# Side-chain changes in a nanobody against 3-keto-5-aminohexanoate cleavage protein

The target was the 3-keto-5-aminohexanoate cleavage protein from Actinomycetes.

Target sequence: MLLTVCVNGARNPEDHPALVADPAIVAADAARAIAAGAGEVHVHAKRPGGRDSLRAEDVARWLGAFRAALPGVRIGLTTGAWAAGSPEERLAQVRSWEALPDLVSVNWHEEGADELAELLLERGVEVEAGLWSPAAARAWARSPLAPGCHRALVELPDLPAGEIRPAAEAVLVELAAAPRRPPVLLHGEERSTWTATLLALEMGLGTRIGLEDTLTLPDGTRAASNAELVERCLDFLGIDPSAMPS

Starting nanobody, numbered sequentially along the chain: EVQLVESGGGLVQPGGSLRLSCAASGFTISKYNMYWVRQAPGKGLEWVSEIFFFIPFNKYADSVEGRFTISRDNAKNTLYLQMNSLRPEDTAVYYCAKPNQGTWGFDDEDLSRGQGTLVTVSS

Co-folded model of the target and the binder:
């Protein structure tokens, strides 16, 4: 089972002590989460003031810290539309990157997703398709770029317990209907988080855990770190950490 | 040991029907996506149908959609292919298949399959 740790997200820095704008501190936290059993890292690069950034200098600073702390680990970045003023600005910022991640998530419901993904693929950056709805999954599956994408990420918003599995199934049906299916990770935010990890295990998919998605453990208590979330995820799924791919 | 035993093939006239069975042992079919594939004389392996274990969705090749129905009986650990309105071009050896890894995608090099059952559609 592939397990990605999503170490920060777009959360406010005040939401948790680990959500700081210092990339060296966040990279050290990510390294502990990898040591706990995660196989890859997903991170949001930040401006010095803590807001999400796609600026080349911020991306380079964050990648540099993560490469130093996590040699040989695949590093994924976001390209969420909220980090730029327009699809054109987002594309121009990403085009300006000289330091490149291994992987970039692209939300397929966002305007300009195909053009952004094409740029990234042409530059040798792997693309993870972020799929938040059945409509996004259909749009991605029909894109001529889909065969070149590294994997799909089925993303569940914060949902009541009874809605989580139906939401996941609706997206997965659209992917199953496509001519070709990449590897799939399934994850969820907030109330969807822990149930999504169980569904991913049941369905033979990869999953994701981290402070981006939840600040709480399965018992409702506050998570101390990304490493604790990874440890508790493996315990919650009944997986021996020594059996995880390294 | 994973074993798949196909049966139910035979000679049938065009427009006829056959029901293929696949008895599985060494694993639980309700925990895997299962496939029917076929190989016509002198041709490569062709994907025919897929049943998913975790979503209520069955998938068919365009050439058989509307005529073939995949199903499973979890209590008997058995996969089925109901074939209706058979055509001469459906003549092939039919195999049921299981992915070797718990992958969700089809990969014809990563499948366990049985010996197959011959279906001949001829007037």
């Amino acid at each position: 089972m592939l397990l990605t740790v999503c170490v920060n997200g777009a959360r406010n820095p005040e939401d948790h002590p680990a959500l700081v704008a210092d990339p060296a501190i966040v990279a050290a936290d990510a390294a502990r989460a990898i040591a706990a059993g995660a196989g890859e890292v997903h991170v949001h690069a930040k401006r010095p003031g803590g807001r999400d950034s796609l600026r080349a200098e911020d991306v380079a600073r964050w990648l540099g810290a993560f490469r130093a702390a996590l040699p040989g680990v695949r590093i994924g970045l976001t390209t969420g539309a909220w980090a730029a003023g327009s699809p054109e600005e987002r594309l121009a910022q990403v085009r300006s990157w000289e330091a490149l991640p291994d992987l970039v998530s692209v939300n397929w419901h966002e305007e300009g997703a195909d053009e952004l993904a094409e740029l990234l693929l042409e530059r040798g950056v792997e693309v993870e398709a972020g799929l938040w709805s059945p409509a996004a999954a259909r749009a991605w599956a029909r894109s001529p770029l889909a065969p070149g994408c590294h994997r799909a990420l089925v993303e569940l918003p914060d949902l009541p317990a009874g809605e989580i599995r139906p939401a996941a199934e609706a997206v997965l049906v659209e992917l199953a209907a496509a001519p070709r299916r990449p590897p799939v990770l399934l994850h969820g935010e907030e109330r969807s988080t822990w149930t999504a990890t169980l569904l991913a295990l049941e369905m033979g998919l990869g999953t994701r855990i981290g402070l981006e998605d939840t600040l709480t453990l399965p018992d409702g208590t506050r998570a101390a770190s990304n490493a604790e979330l990874v440890e508790r995820c493996l315990d919650f799924l009944g997986i021996d950490p020594s059996a995880m791919p390294s | 040991e994973v074993q798949l035993v196909e049966s139910g093939g035979g000679l049938v006239q065009p427009g006829g029907s056959l029901r293929l069975s696949c008895a599985a042992s060494g694993f639980t079919i309700s925990k895997y996506n299962m496939y029917w594939v076929r190989q016509a004389p002198g041709k490569g392996l062709e994907w025919v149908s897929e049943i998913f274990f975790f979503i209520p969705f069955n998938k068919y090749a365009d050439s058989v959609e509307g005529r073939f129905t995949i199903s499973r009986d979890n209590a008997k650990n058995t996969l089925y292919l109901q074939m209706n309105s058979l055509r001469p071009e459906d003549t092939a050896v039919y195999y049921c298949a299981k992915p070797n890894q718990g992958t969700w995608g089809f990969d014809d090099e990563d499948l366990s399959r049985g010996q197959g059952t011959l279906v001949t559609v001829s007037s």

Every structure here was computed, and every statement about binding is a prediction drawn from a modeled interface, with nothing measured.

1. The first variant combined F to Y at position 54, in CDR2, with G to F at position 105, in CDR3, and was predicted to bind worse. In the starting nanobody, F54 lay against the target's L172 and M203, while G105 only grazed the target's R181. The variant could not be placed reliably on the target, and this comparison alone could not say which change was responsible. The starting design remained the parent sequence.

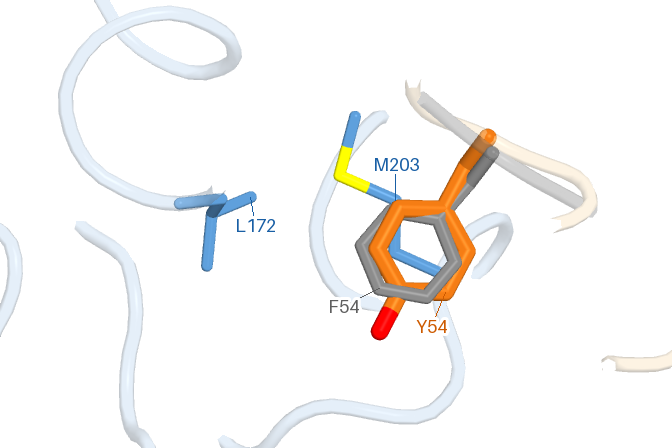
F to Y at position 54 is shown beside target L172 and M203, with the old side chain gray, the new one orange and the target residues blue. Dashes in these pictures mark polar contacts in a single prediction; some don't hold up in repeat predictions, and the text doesn't count them.

2. On its own, G to F at position 105 was predicted to be neutral. The new ring rested on P183 in a target loop, where glycine had merely brushed R181. There seemed to be room for a large side chain, but the added contact brought no clear gain, and the change was not kept.

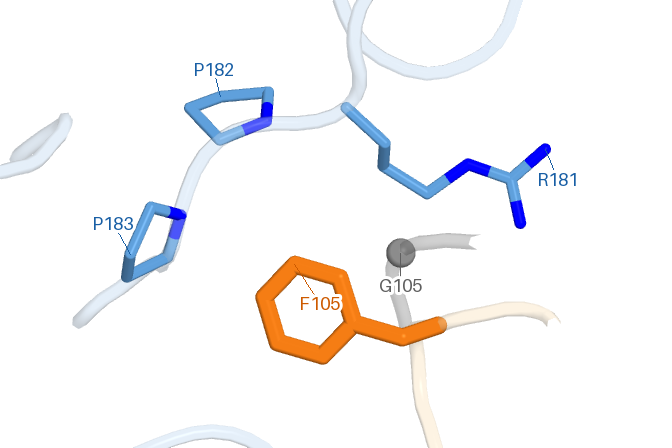
G to F at position 105, with target R181, P182 and P183.

3. Changing E to V at position 50, in CDR2, was predicted to be highly damaging. The binder's E50 had formed a salt bridge with the target's R181, and with valine no dependable binding arrangement emerged. A short hydrocarbon side chain cannot pair with arginine, so the lost charge was the likely cause. E50 stayed.

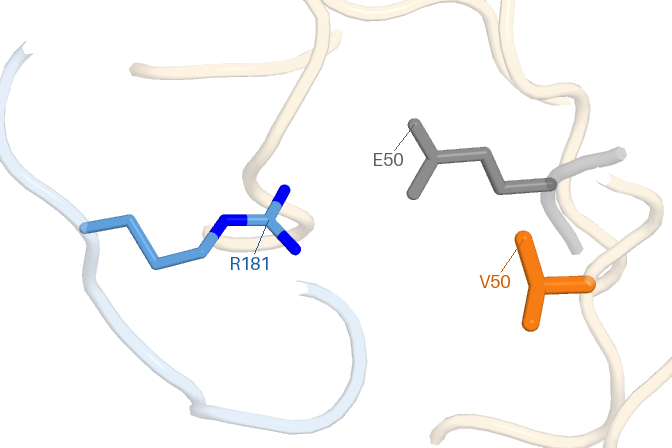
E to V at position 50, with target R181.

4. The change of F to R at position 52, also in CDR2, was predicted to diminish binding sharply. The parent's ring had lain against the target's A176 and R181, whereas the variant had no trustworthy placement. Arginine probably gave up a flat, nonpolar surface while bringing a positive charge close to the target's own. It was discarded.

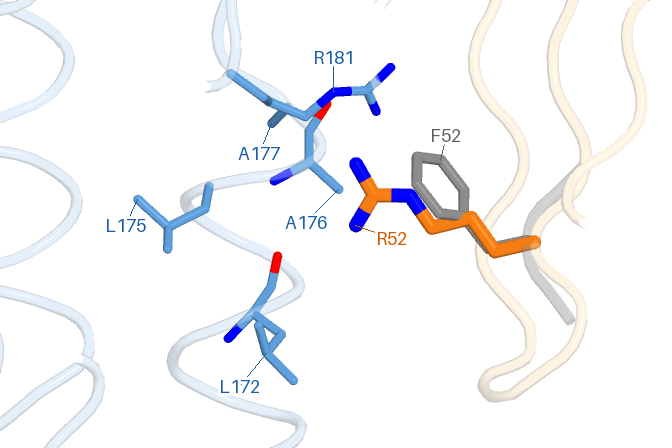
F to R at position 52, laid onto the earlier design's pose, with target L172, L175, A176, A177 and R181.

5. Taken alone, F to Y at position 54 was predicted to be very harmful. The model again found no convincing complex, and F54 was retained. Tyrosine adds only a hydroxyl, but that polar group may have been hard to accommodate against the target's hydrophobic L172 and M203. Together with variant 2, this pointed to position 54 as the trouble in variant 1.

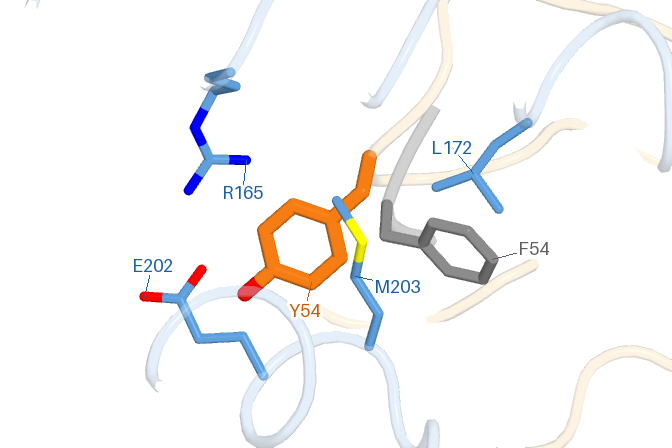
F to Y at position 54, with target R165, L172, E202 and M203.

6. With E to R at position 50, the nanobody was predicted to bind far worse. The change replaced the salt-bridge partner of the target's R181 with a like charge, and the binding geometry became uncertain. Repulsion may have contributed, but uncharged valine had also fared badly, so the simplest reading was that the acid itself mattered. The parent sequence was unchanged.

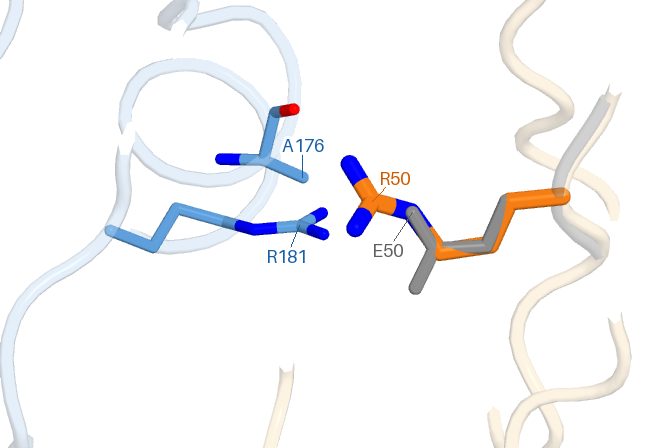
E to R at position 50, superimposed on the earlier design's pose, with target A176 and R181.

7. Next came F to P at position 52, which was predicted to be strongly deleterious and was dropped. No reliable complex was available to inspect. Proline probably could not cover the target's A176 and R181 as the phenyl ring had, and its constrained backbone may also have distorted CDR2.

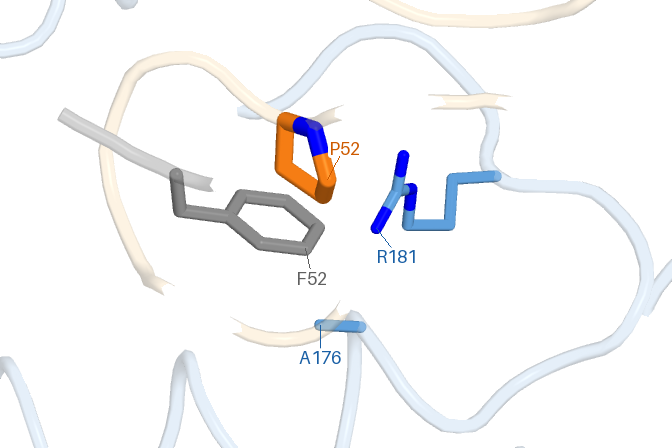
F to P at position 52, with target A176 and R181.

8. Two CDR3 changes, G to A at position 102 and G to I at position 105, were together predicted to boost binding. G102 had made no lasting contact, whereas A102 lightly touched the target's L201, E202 and G204. I105 extended glycine's glancing contact with target R181 to P182 and P183, and the binder's neighboring W104 gained a backbone hydrogen bond to R181. Replacing flexible glycines may have steadied the loop around that tryptophan, though neither change could be credited separately. This variant became the parent sequence.

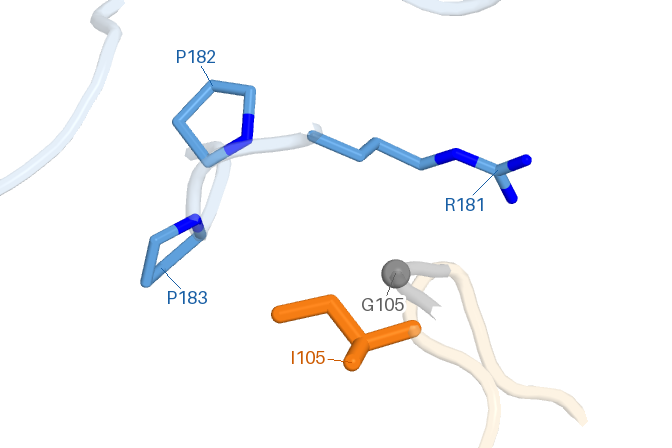
G to I at position 105, with target R181, P182 and P183.

9. In the new parent sequence, F to Y at position 52 was predicted to be severely damaging. Tyrosine preserved the aromatic ring that had met the target's A176 and R181, yet the variant could not be positioned with confidence. With arginine, proline and now tyrosine all disfavored, the site appeared to suit phenylalanine closely, perhaps leaving no room even for a hydroxyl. F52 stayed.

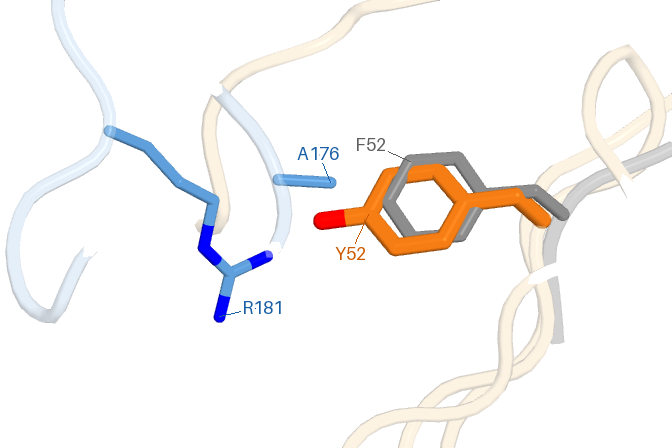
F to Y at position 52, with target A176 and R181.

10. Changing F to P at position 106, in CDR3, was predicted to be beneficial. The phenylalanine had no persistent contact with the target, and proline only skimmed the target's R181. So light a touch hardly explained the gain. Proline may instead have restricted the loop to a shape that presented the binder's W104 and I105 well. The change was carried forward.

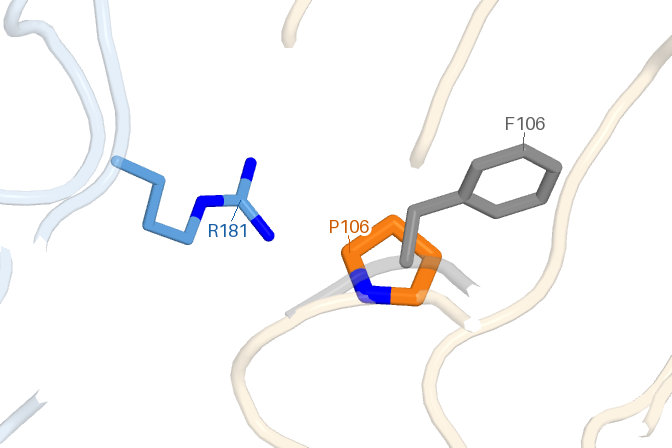
F to P at position 106, with target R181.

11. A variant carrying T to V at position 103 and I to Y at position 105 was predicted to bind worse. T103 had grazed the target's M203 and G204, and valine reached only G204. Y105 spread across target R181, P182 and P183, where isoleucine had rested on P183, but the binder's F53 lost its contact with target E202. The larger ring may have shifted the nanobody, or the threonine hydroxyl may have been missed. Broader contact at one position did not make a better interface, and neither change was kept.

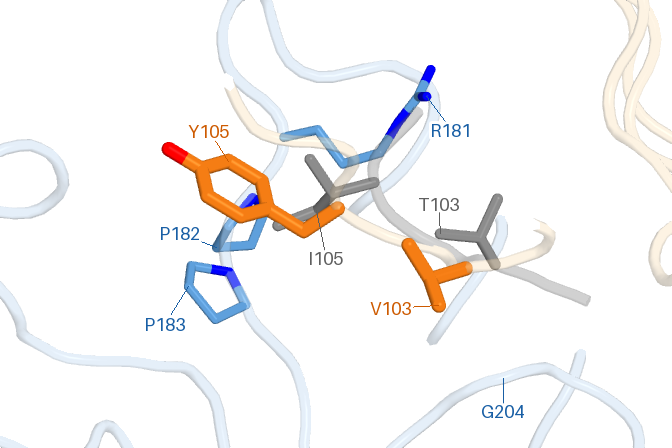
I to Y at position 105 and T to V at position 103, with target R181, P182, P183 and G204.

12. The pairing of A to H at position 102 with W to Y at position 104 was predicted to be harmful. Histidine made the same faint contacts as alanine. W104 had nestled among the target's L172, L175, A176, R181, V184 and L205, with a backbone hydrogen bond to R181 and a hydrogen bond to the backbone of P182. Tyrosine still lay against A176, V184 and L205, but hydrogen-bonded to the target backbone at L172, A176 and M203 instead. Elsewhere, binder T103 gained a hydrogen bond to the backbone of target G204 and binder I105 met target R181, while binder F53 left target E202. The new bonds probably did not repay the loss of the broad indole ring, although the two changes were not separated. Both were set aside.

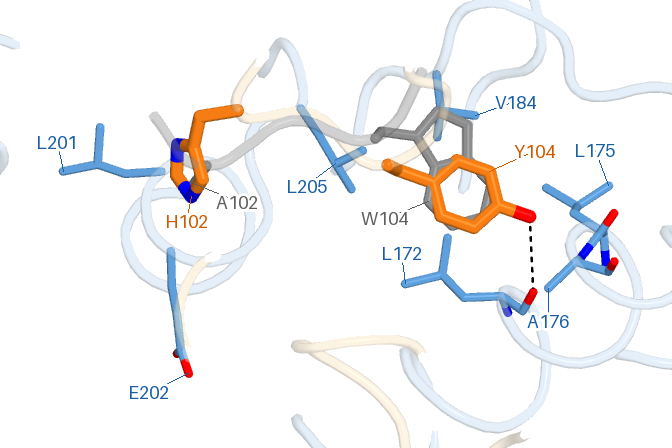
W to Y at position 104 and A to H at position 102, with target L172, L175, A176, V184, L201, E202 and L205.

13. The change of I to M at position 55, in CDR2, was predicted to diminish binding greatly. Both side chains lay against E169, L172 and V173 on a target helix, so the contacts did not explain the result. Possibly the branched, less flexible isoleucine fitted that surface or supported the loop better. I55 was retained.

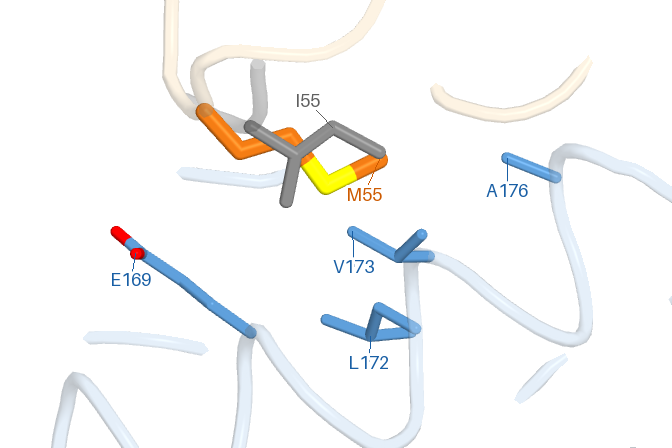
I to M at position 55, with target E169, L172, V173 and A176.

14. Changing F to A at position 53, in CDR2, was predicted to be advantageous. The parent's F53 had leaned on the target's E202, and alanine made no sustained contact at all. Its neighbors in the binder gained, however: F54 took up the contact with E202 and formed a backbone hydrogen bond to target R165, and P56 settled against target E169. Removing the bulky ring seemed to let the rest of CDR2 seat more closely. This variant became the parent sequence.

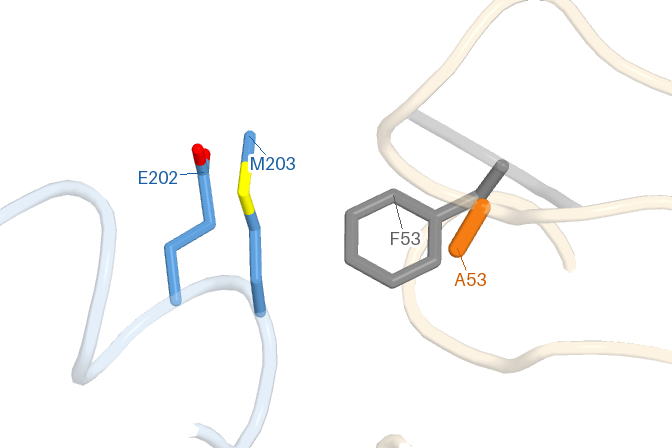
F to A at position 53, with target E202 and M203.

15. Together, I to F at position 29, in CDR1, and A to G at position 102 were predicted to be tolerated, with no clear gain or loss. Neither residue at position 29 engaged the target steadily, and glycine gave up alanine's slight contact with target M203 and G204. This suggested that the methyl group at 102 mattered little, unless the two changes offset each other. The parent sequence stood.

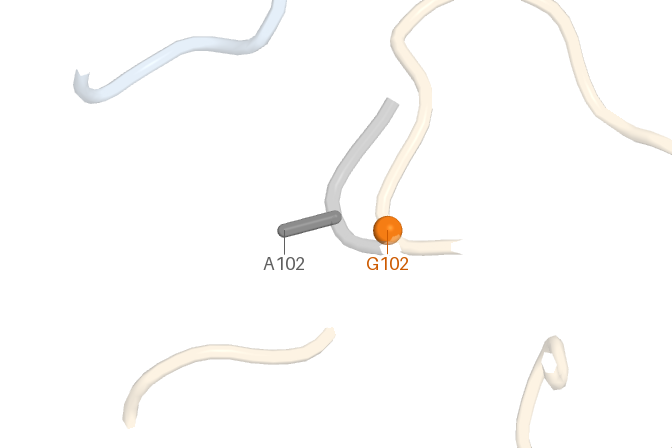
A to G at position 102, with no target residue near enough to be drawn.

16. The combination of A to S at position 53 and I to F at position 105 was predicted to be deleterious. Serine, like alanine, had no stable contact with the target, and phenylalanine covered target P182 and P183 just as isoleucine had. The contacts therefore offered no explanation, and the loss could not be assigned to either change. Neither was adopted.

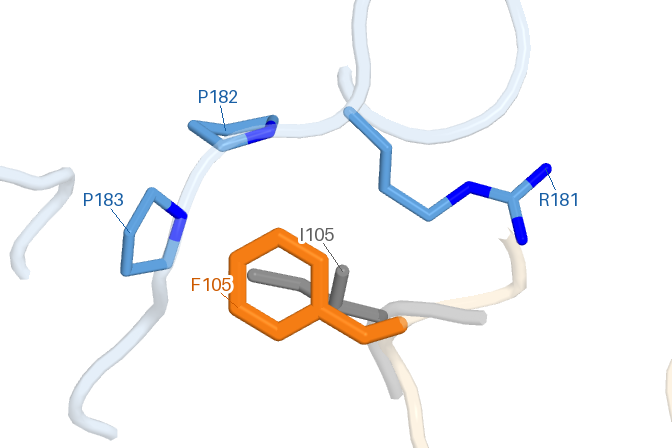
I to F at position 105, with target R181, P182 and P183.

The best design overall was variant 14, which carried F to A at position 53, G to A at position 102, G to I at position 105 and F to P at position 106. It was predicted to bind far better than the starting nanobody, and its interface was modeled with confidence.

Final sequence: EVQLVESGGGLVQPGGSLRLSCAASGFTISKYNMYWVRQAPGKGLEWVSEIFAFIPFNKYADSVEGRFTISRDNAKNTLYLQMNSLRPEDTAVYYCAKPNQATWIPDDEDLSRGQGTLVTVSS

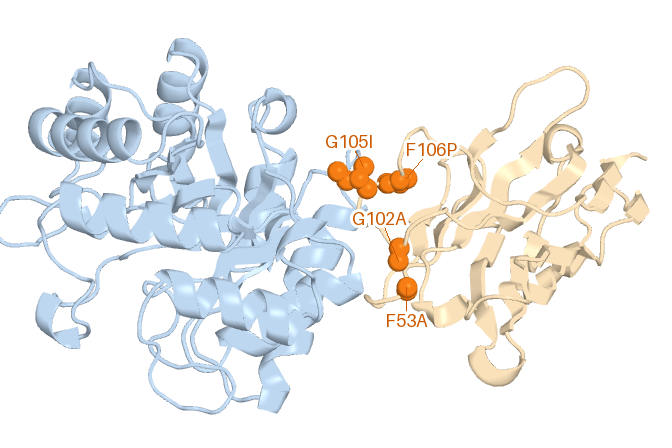
The whole final complex, with the target pale blue, the binder pale orange and the side chains that differ from the start as orange spheres.

Against this target, the predictions favored a largely hydrophobic CDR2 laid over the helical surface, with an acid at binder position 50 to pair with the target's R181. They favored phenylalanine at 52 against target A176 and R181, phenylalanine at 54 against target E202 and M203, and isoleucine at 55 against target E169, L172 and V173, with a small alanine at 53. The binder's P56 and F57 extended the contact along the helix, and its K59 hydrogen-bonded to the target backbone at A176 and A178, though these positions were never varied.

In CDR3, the predictions favored tryptophan at 104, lodged between the target's helix and its V184 and L205. Beside it, the binder's I105 and P106 followed the target loop from R181 to P183. The evidence for W104 and I105 was less direct, since it came from paired changes.

The clearest things to avoid were removing the acid at 50, replacing F52, adding a hydroxyl to F54 and putting methionine at 55, all of which brought large predicted losses. Aromatic rings at 105 showed no advantage. The predicted gains came from adjusting the residues beside the main contacts while leaving those central side chains in place.